# Tuning a minibinder against a bacterial DUF3850 protein

The binder in this study covers a mixed surface of a bacterial DUF3850 domain-containing protein. Strands present aromatic and aliphatic side chains, a neighboring helix adds both nonpolar and acidic groups, and loops supply a largely polar rim.

Target sequence: MVKHREHVLKILPEFYQPVVDHKKPFEIRKNDRNFKVGDYVKLREYAPWLDGYTGNEAVEQITYMTDYHQEPGYVVLGMELMFADTPNPGRV

Starting binder, 82 residues: ESLEEIYLKMSPDERWKFIKKIGVRAIVAILAAAKKTKDPKQAKKLKKMGKAGIPFLKDFAKKYFGKSLDDKDLKKLLSLLQ

Here is the predicted structure of the unmutated complex.
């Protein structure tokens, strides 16, 4: 029986917005979390110029994963947006 | 070290080059996987995913860097959609 985990990651505002707009279909990440297809990723929007999290977040599910032609230790994660909670859409 | 941390350490010129490189590689990887996948439904999903990466990268380049994908990269990506 496979248990799916939820991984919590930071995402910059310029990458967050395309995710919630359904325009960014994948993530490129260092696989230091042992990602698996079926796992969930919570992307918490972090704005370094505000020195903090904006309060916006999205949860995606990993639907595909490959390291083909990627830098060592990096993977491409195909993703499907499950939901987004964007209480502060103009803050960035 | 995350990609965000690496990206934030870069100069603006280096950021565009970095995003283009990783973005084109990711699209190539997904479209190549689509061609190798025997299940027609999975192949269609992967092709759609990789195809969506092209307008994403073009819009991102224009919005944040005032750049466009060069013709070489665009031709390569479009050829993989065949």
């Amino acid at each position: 029986m496979v248990k799916h985990r939820e991984h919590v990651l930071k995402i910059l505002p310029e990458f967050y917005q395309p995710v919630v707009d359904h325009k960014k279909p994948f993530e490129i990440r260092k696989n230091d979390r042992n990602f698996k297809v079926g796992d969930y990723v919570k992307l918490r929007e972090y704005a370094p110029w505000l020195d903090g999290y904006t309060g916006n977040e999205a949860v995606e599910q990993i639907t595909y994963m490959t390291d083909y032609h990627q830098e060592p230790g990096y993977v491409v994660l195909g993703m499907e947006l499950m939901f987004a909670d964007t209480p502060n859409p103009g803050r960035v | 070290e995350s990609l965000e941390e690496i990206y934030l350490k870069m100069s603006p010129d280096e950021r565009w080059k970095f995003i283009k490189k990783i973005g084109v590689r990711a699209i190539v990887a997904i479209l190549a996987a689509a061609k190798k996948t025997k299940d027609p439904k999975q192949a269609k999903k992967l092709k759609k995913m990789g195809k969506a990466g092209i307008p994403f990268l073009k819009d991102f380049a224009k919005k944040y860097f005032g750049k466009s994908l060069d013709d070489k990269d665009l031709k390569k990506l479009l050829s993989l959609l065949q």

All structures and binding outcomes here come from computation, and none has been measured.

The binder's second helix lies across target Phe26, Ile28 and Val76. Its first helix meets target Leu12 and Phe15, and its third runs past target Pro25 toward Glu14. Each mutant is built on, and compared with, the best design so far, called the reference.

## Glu1Val, Glu4Lys and Ile22Met

Put simply, Glu1Val, Glu4Lys and Ile22Met are predicted to leave the binder sticking about as tightly as before. Binder position 1 makes no lasting contact in either form. Lys4 gives up the glutamate's salt bridge to target Arg29 and its contact with Leu12, while Met22 rests more fully against target Ile28. Losses and gains may cancel. The starting design remains the reference.

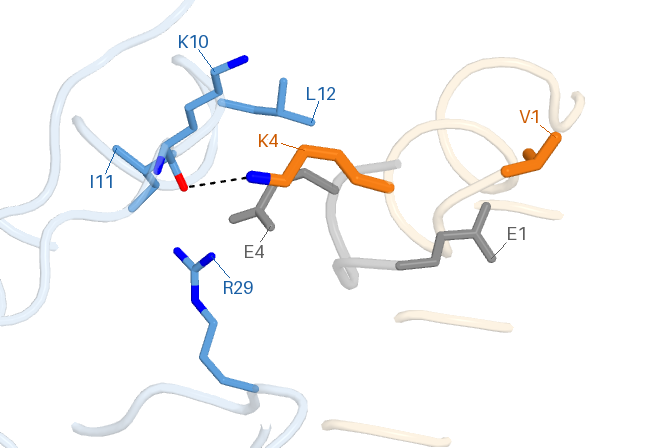
Glu4Lys and Glu1Val with target Lys10, Ile11, Leu12 and Arg29; old side chains are gray, new ones orange and target residues blue. Only one of the repeated predictions is pictured each time, with dashes for its possible hydrogen bonds; the text goes by what most predictions agree on, which may be fewer bonds.

## Ala52Ile

The predicted effect of Ala52Ile on binding is favorable. In the binder's third helix, alanine touches only target Pro25, whereas isoleucine also reaches Lys23. The larger side chain probably covers more of this loop, since both the proline ring and the stem of a lysine offer nonpolar surface. This mutant becomes the reference.

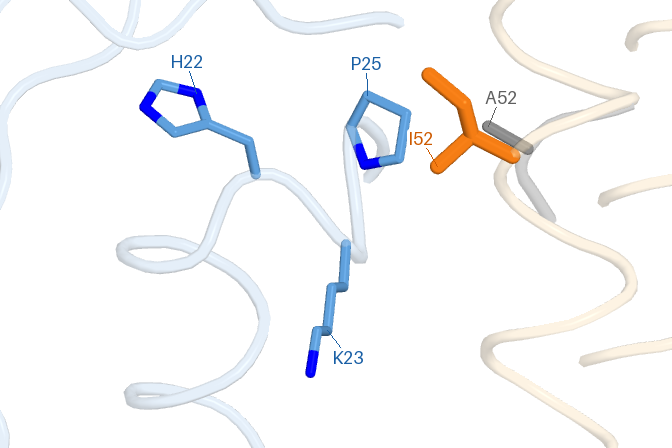
Ala52Ile beside target His22, Lys23 and Pro25.

## Ile6Lys, Gly53Ala and Tyr64Glu

With Ile6Lys, Gly53Ala and Tyr64Glu, the modelled affinity exceeds that of the reference. Binder position 6 only grazes target Tyr74 before and after. Ala53 adds a methyl group against target Phe26, and alanine generally suits a helix better than glycine. Glu64 keeps the tyrosine's contact with target Glu14 and adds a salt bridge to Arg91. The credit cannot be divided among the mutations, and all three are carried forward.

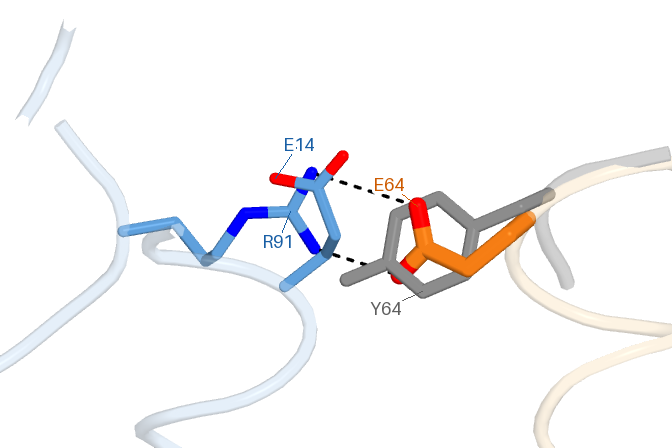
Tyr64Glu with target Glu14 and Arg91.

## Glu4Gln, Gly23Asp and Ile52Lys

Computed affinity following Glu4Gln, Gly23Asp and Ile52Lys turns out higher. Binder Gln4 trades the salt bridge with target Arg29 for hydrogen bonds to the backbone of Lys10 and Leu12, helped by an amide that can both donate and accept. Asp23 meets target Phe26, where glycine had no stable contact. Lys52 still lies along target Lys23 and Pro25 and adds a hydrogen bond to the His22 backbone. Any of these could contribute, and together they define the new reference.

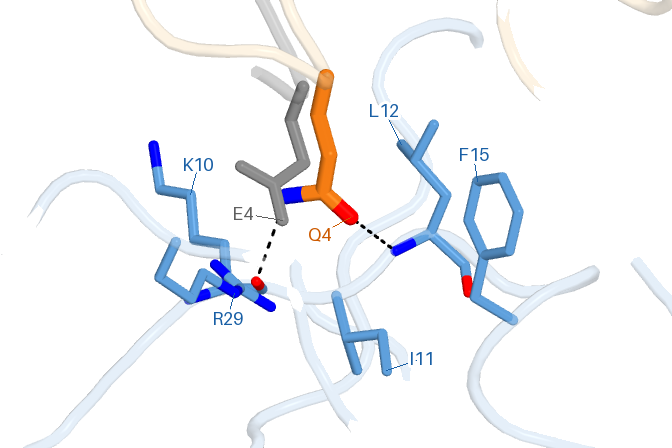
Glu4Gln among target Lys10, Ile11, Leu12, Phe15 and Arg29.

## Phe56Glu

Applied to this binder, Phe56Glu is predicted to be detrimental. The phenylalanine, in the third helix, nestles among target Pro18, Lys23, Lys24 and Phe26, but glutamate retains only Lys23. Nearby lysines might seem to invite an acid, yet their hydrocarbon stems and the flanking rings appear to prefer a nonpolar partner. The reference keeps Phe56.

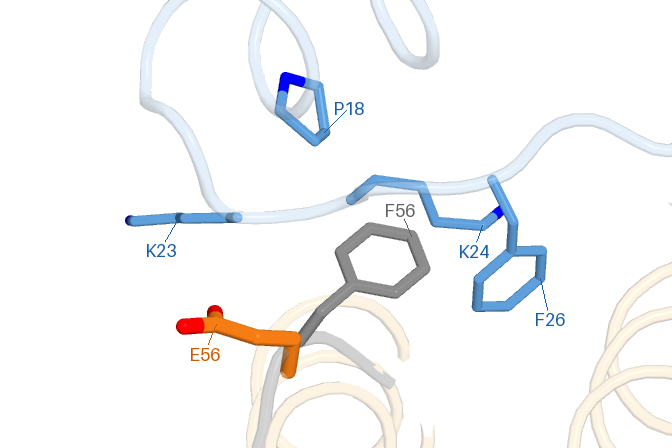
Phe56Glu with target Pro18, Lys23, Lys24 and Phe26.

## Arg25Lys, Lys52Gln and Ala53Val

The modelled outcome of Arg25Lys, Lys52Gln and Ala53Val for engaging the target is a large loss. Binder Lys25 preserves the salt bridge to target Glu71 but loses arginine's hold on His69. Gln52 lets go of target Lys23, and Val53 of Pro25. Binder Ile27 and Ile30 also part from target Phe26, suggesting that these modest substitutions together disturb the center of the interface. None is kept.

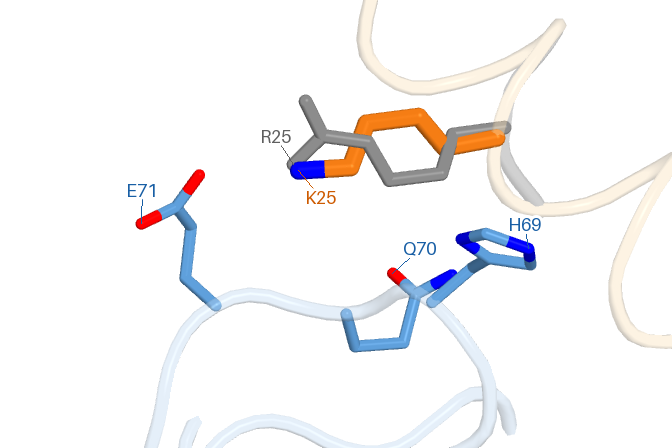
Arg25Lys beside target His69, Gln70 and Glu71.

## Ile27Val, Phe56Leu and Phe60Lys

Ile27Val, Phe56Leu and Phe60Lys are expected to make the binder stick far less tightly. In the reference, binder Ile27 and Phe56 both touch target Phe26, while Phe60 covers target Glu14, Phe15 and Pro18. The mutant cannot be placed reliably, so its contacts are unknown. Shrinking two nonpolar side chains and charging a third plausibly removes too much hydrophobic surface. The reference stands.

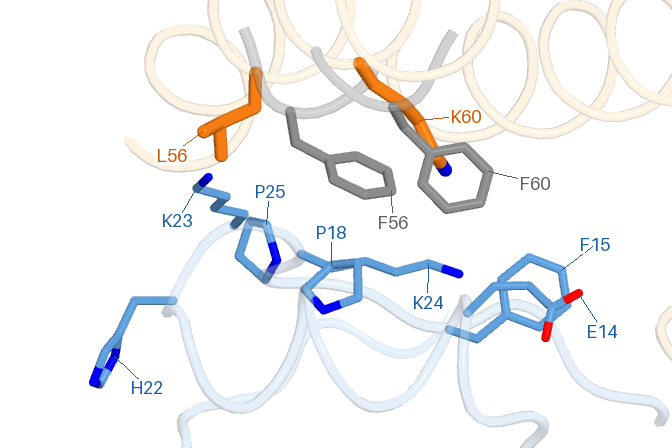
Phe56Leu and Phe60Lys with target Glu14, Phe15, Pro18 and the stretch from His22 to Pro25.

## Glu1Phe, Ile22Val and Ala33Phe

The computed effect of Glu1Phe, Ile22Val and Ala33Phe on binding is strongly detrimental, and no dependable bound arrangement emerges. In the reference, binder Glu1 brushes target Tyr74, Ile22 contacts target Ile28, and Ala33 sits against target Tyr64. A phenyl ring may not fit where that methyl group lies, although this mutant cannot isolate the cause. All three mutations are dropped.

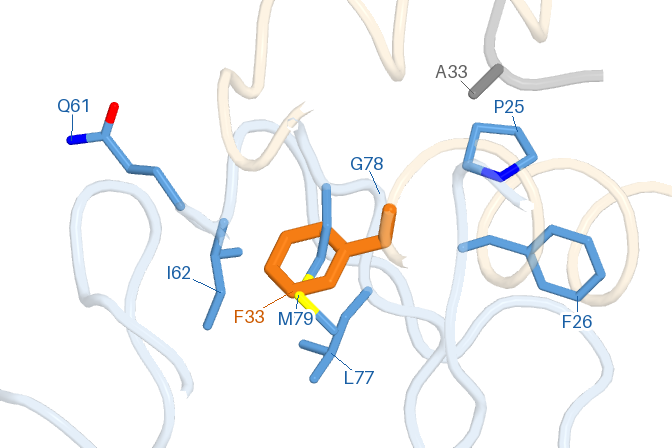
Ala33Phe, laid onto the reference pose, with target residues including Pro25, Phe26, Ile62 and Gly78.

## Ala26Ile

The predicted affinity conferred by Ala26Ile trails that of the reference by a wide margin. Both side chains, in the binder's second helix, touch target Phe26, Ile28 and Val76, but in the mutant the adjacent binder Ile27 loses target Phe26. The contacts explain little of so large a drop. Alanine may already fill the space, so that a branched side chain props the helix away. Ala26 stays.

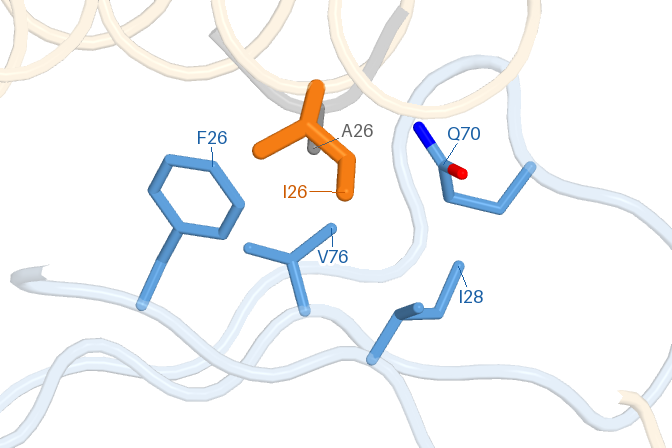
Ala26Ile among target Phe26, Ile28, Gln70 and Val76.

## Arg25Thr, Gln42Met and Lys52His

Predicted affinity following Arg25Thr, Gln42Met and Lys52His turns out much lower, with no trustworthy placement on the target. Binder Gln42 only skims target Thr63 and Tyr64 in the reference, but Arg25 and Lys52 each hydrogen-bond to the backbone of a target loop. Threonine cannot reproduce arginine's salt bridge to target Glu71, and histidine lacks lysine's reach, so both anchors may be lost. The reference is retained.

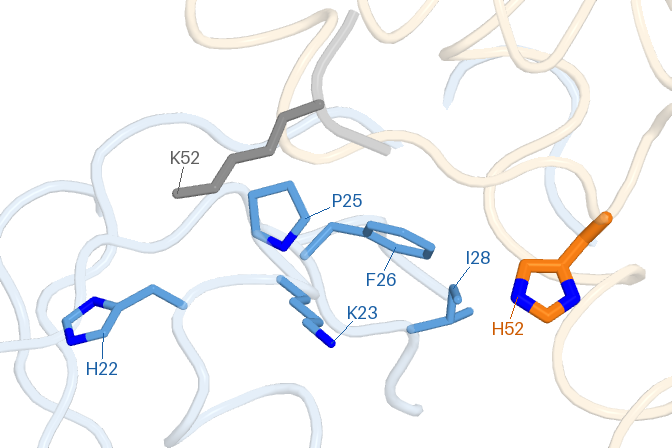
Lys52His, laid onto the reference pose, with target His22, Lys23, Pro25, Phe26 and Ile28.

## Leu8Gly, Phe60Met and Glu64Arg

Together, Leu8Gly, Phe60Met and Glu64Arg are predicted to be detrimental to binding. Binder Gly8 abandons target Leu12 and Pro48, and may loosen the first helix. Met60 keeps target Phe15 but loses Glu14 and Pro18. Arg64 pairs with target Glu14 in place of the glutamate's bridge to Arg91. That new charge pair apparently does not cover the combined cost, and the mutant is set aside.

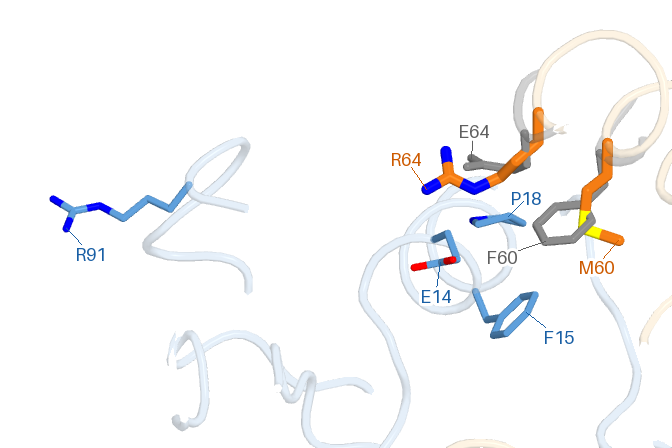
Phe60Met and Glu64Arg with target Glu14, Phe15, Pro18 and Arg91.

## Phe60Leu

The computed outcome of Phe60Leu for engaging the target is essentially no change. Like methionine, leucine holds target Phe15 while releasing Glu14 and Pro18, and binder Gln4 also loses its hydrogen bonds to the target backbone. A nonpolar contact with target Phe15 may be enough here, which hints that the previous mutant suffers mainly from its other mutations. The reference keeps Phe60.

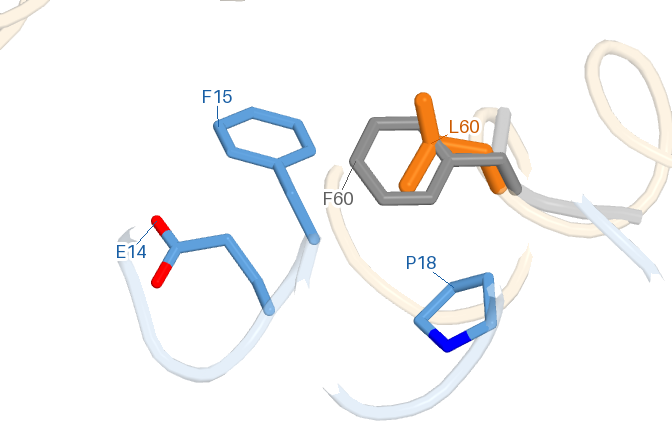
Phe60Leu beside target Glu14, Phe15 and Pro18.

## Leu8Ile

Put simply, Leu8Ile is expected to leave the binder sticking much as before. From the first helix, isoleucine reaches target Leu12 and Pro48 just as leucine does. This site seems indifferent to branching when size and nonpolar character are preserved. With no gain, Leu8 remains.

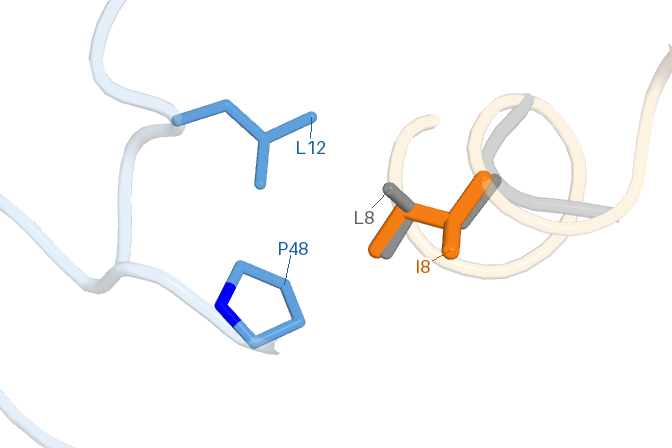
Leu8Ile with target Leu12 and Pro48.

## Ile22Asn

The modelled effect of Ile22Asn on binding is neutral. Isoleucine leans on target Ile28, which the polar asparagine only brushes. Methionine was also tolerated here as part of the first mutant, so this contact probably contributes little. The reference is unchanged.

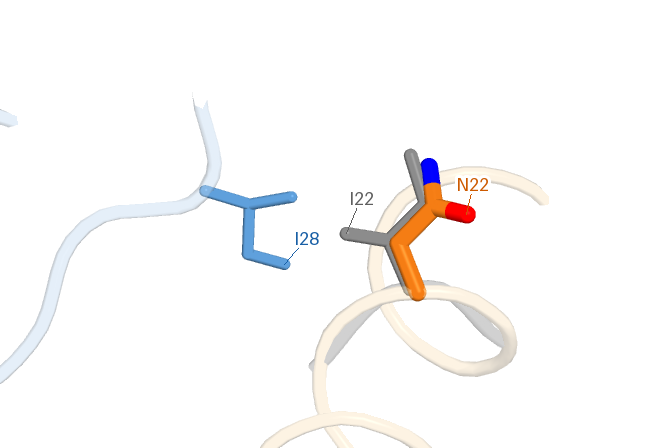
Ile22Asn next to target Ile28.

## Glu1Val, Ile27Arg and Glu64Ser

With Glu1Val, Ile27Arg and Glu64Ser, the computed affinity falls far behind that of the reference. Binder position 1 stays marginal, near target Tyr74. Arg27 finds no stable partner where isoleucine met target Phe26, and binder Asp23 and Phe56 lose that ring too. Ser64 gives up the salt bridge to target Arg91 and scarcely reaches Glu14. Uncovering target Phe26 and losing the charge pair could both matter. The mutations are discarded.

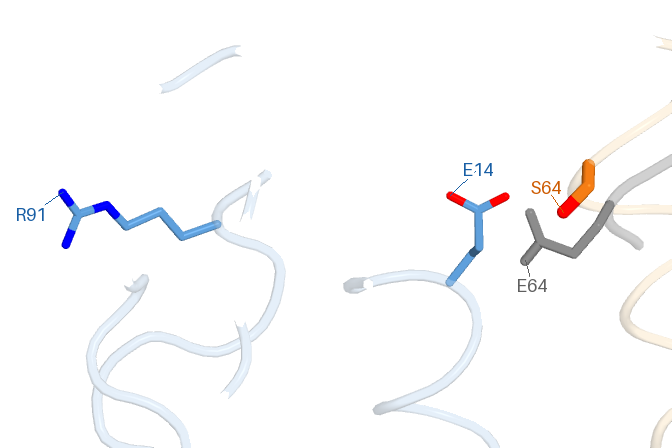
Glu64Ser with target Glu14 and Arg91.

## Ala33Trp

Applied to this binder, Ala33Trp is predicted to be severely detrimental, leaving no credible model of the complex. Alanine lets the second helix lie close to target Tyr64, and there is probably no room for an indole ring. This single mutation supports the suspicion that crowding also affects the mutant containing Ala33Phe. The reference keeps Ala33.

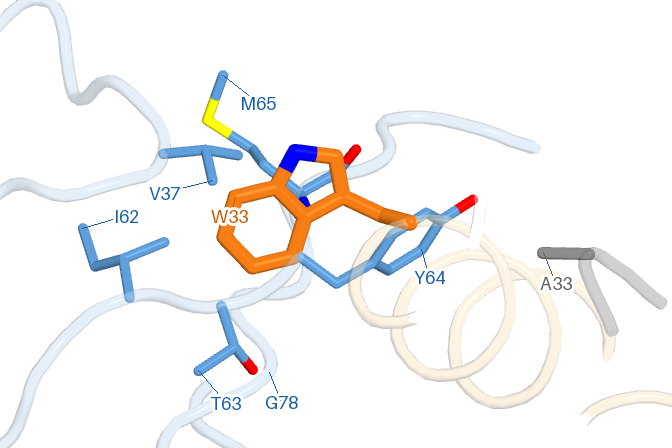
Ala33Trp, laid onto the reference pose, with target Val37, Ile62, Thr63, Tyr64, Met65 and Gly78.

## The final design and what the target favors

The best design overall is the fourth mutant, which differs from the start by Glu4Gln, Ile6Lys, Gly23Asp, Ala52Lys, Gly53Ala and Tyr64Glu. It is predicted to bind far better than the starting design, and its interface is modelled with confidence.

Final sequence: ESLQEKYLKMSPDERWKFIKKIDVRAIVAILAAAKKTKDPKQAKKLKKMGKKAIPFLKDFAKKEFGKSLDDKDLKKLLSLLQ

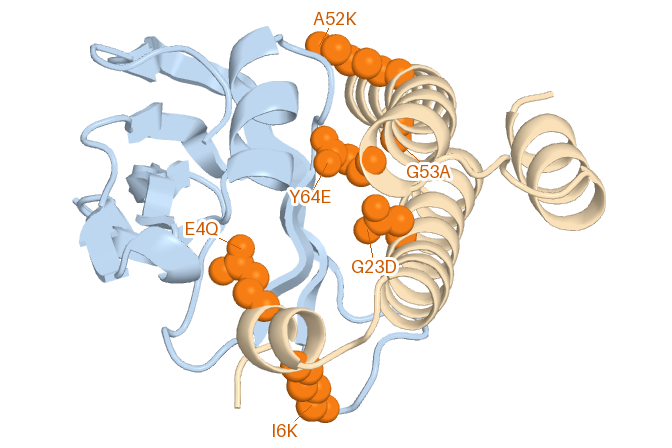
The final complex, with the target pale blue, the binder pale orange and side chains that differ from the start as orange spheres.

The predictions favor a close nonpolar fit around target Phe26, made by binder Ala26, Ile27, Ile30, Ala53 and Phe56. The clearest evidence comes from single mutations: binder positions 26 and 33 favor a small side chain, position 56 prefers its aromatic ring to an acid, and position 52 benefits from more reach than alanine provides.

At the rim, the favored design uses binder Gln4, Arg25 and Lys52 to hydrogen-bond to the target backbone, with Arg25 also pairing with target Glu71 and binder Glu64 with target Arg91. These preferences rest on combined mutations and are less certain. Binder positions 8 and 60 accept similar nonpolar replacements, and position 22 tolerates even a polar one.

Above all, the predictions argue against adding bulk where the second helix lies close to the target, and against charged replacements for the hydrophobic side chains that cover target Phe26.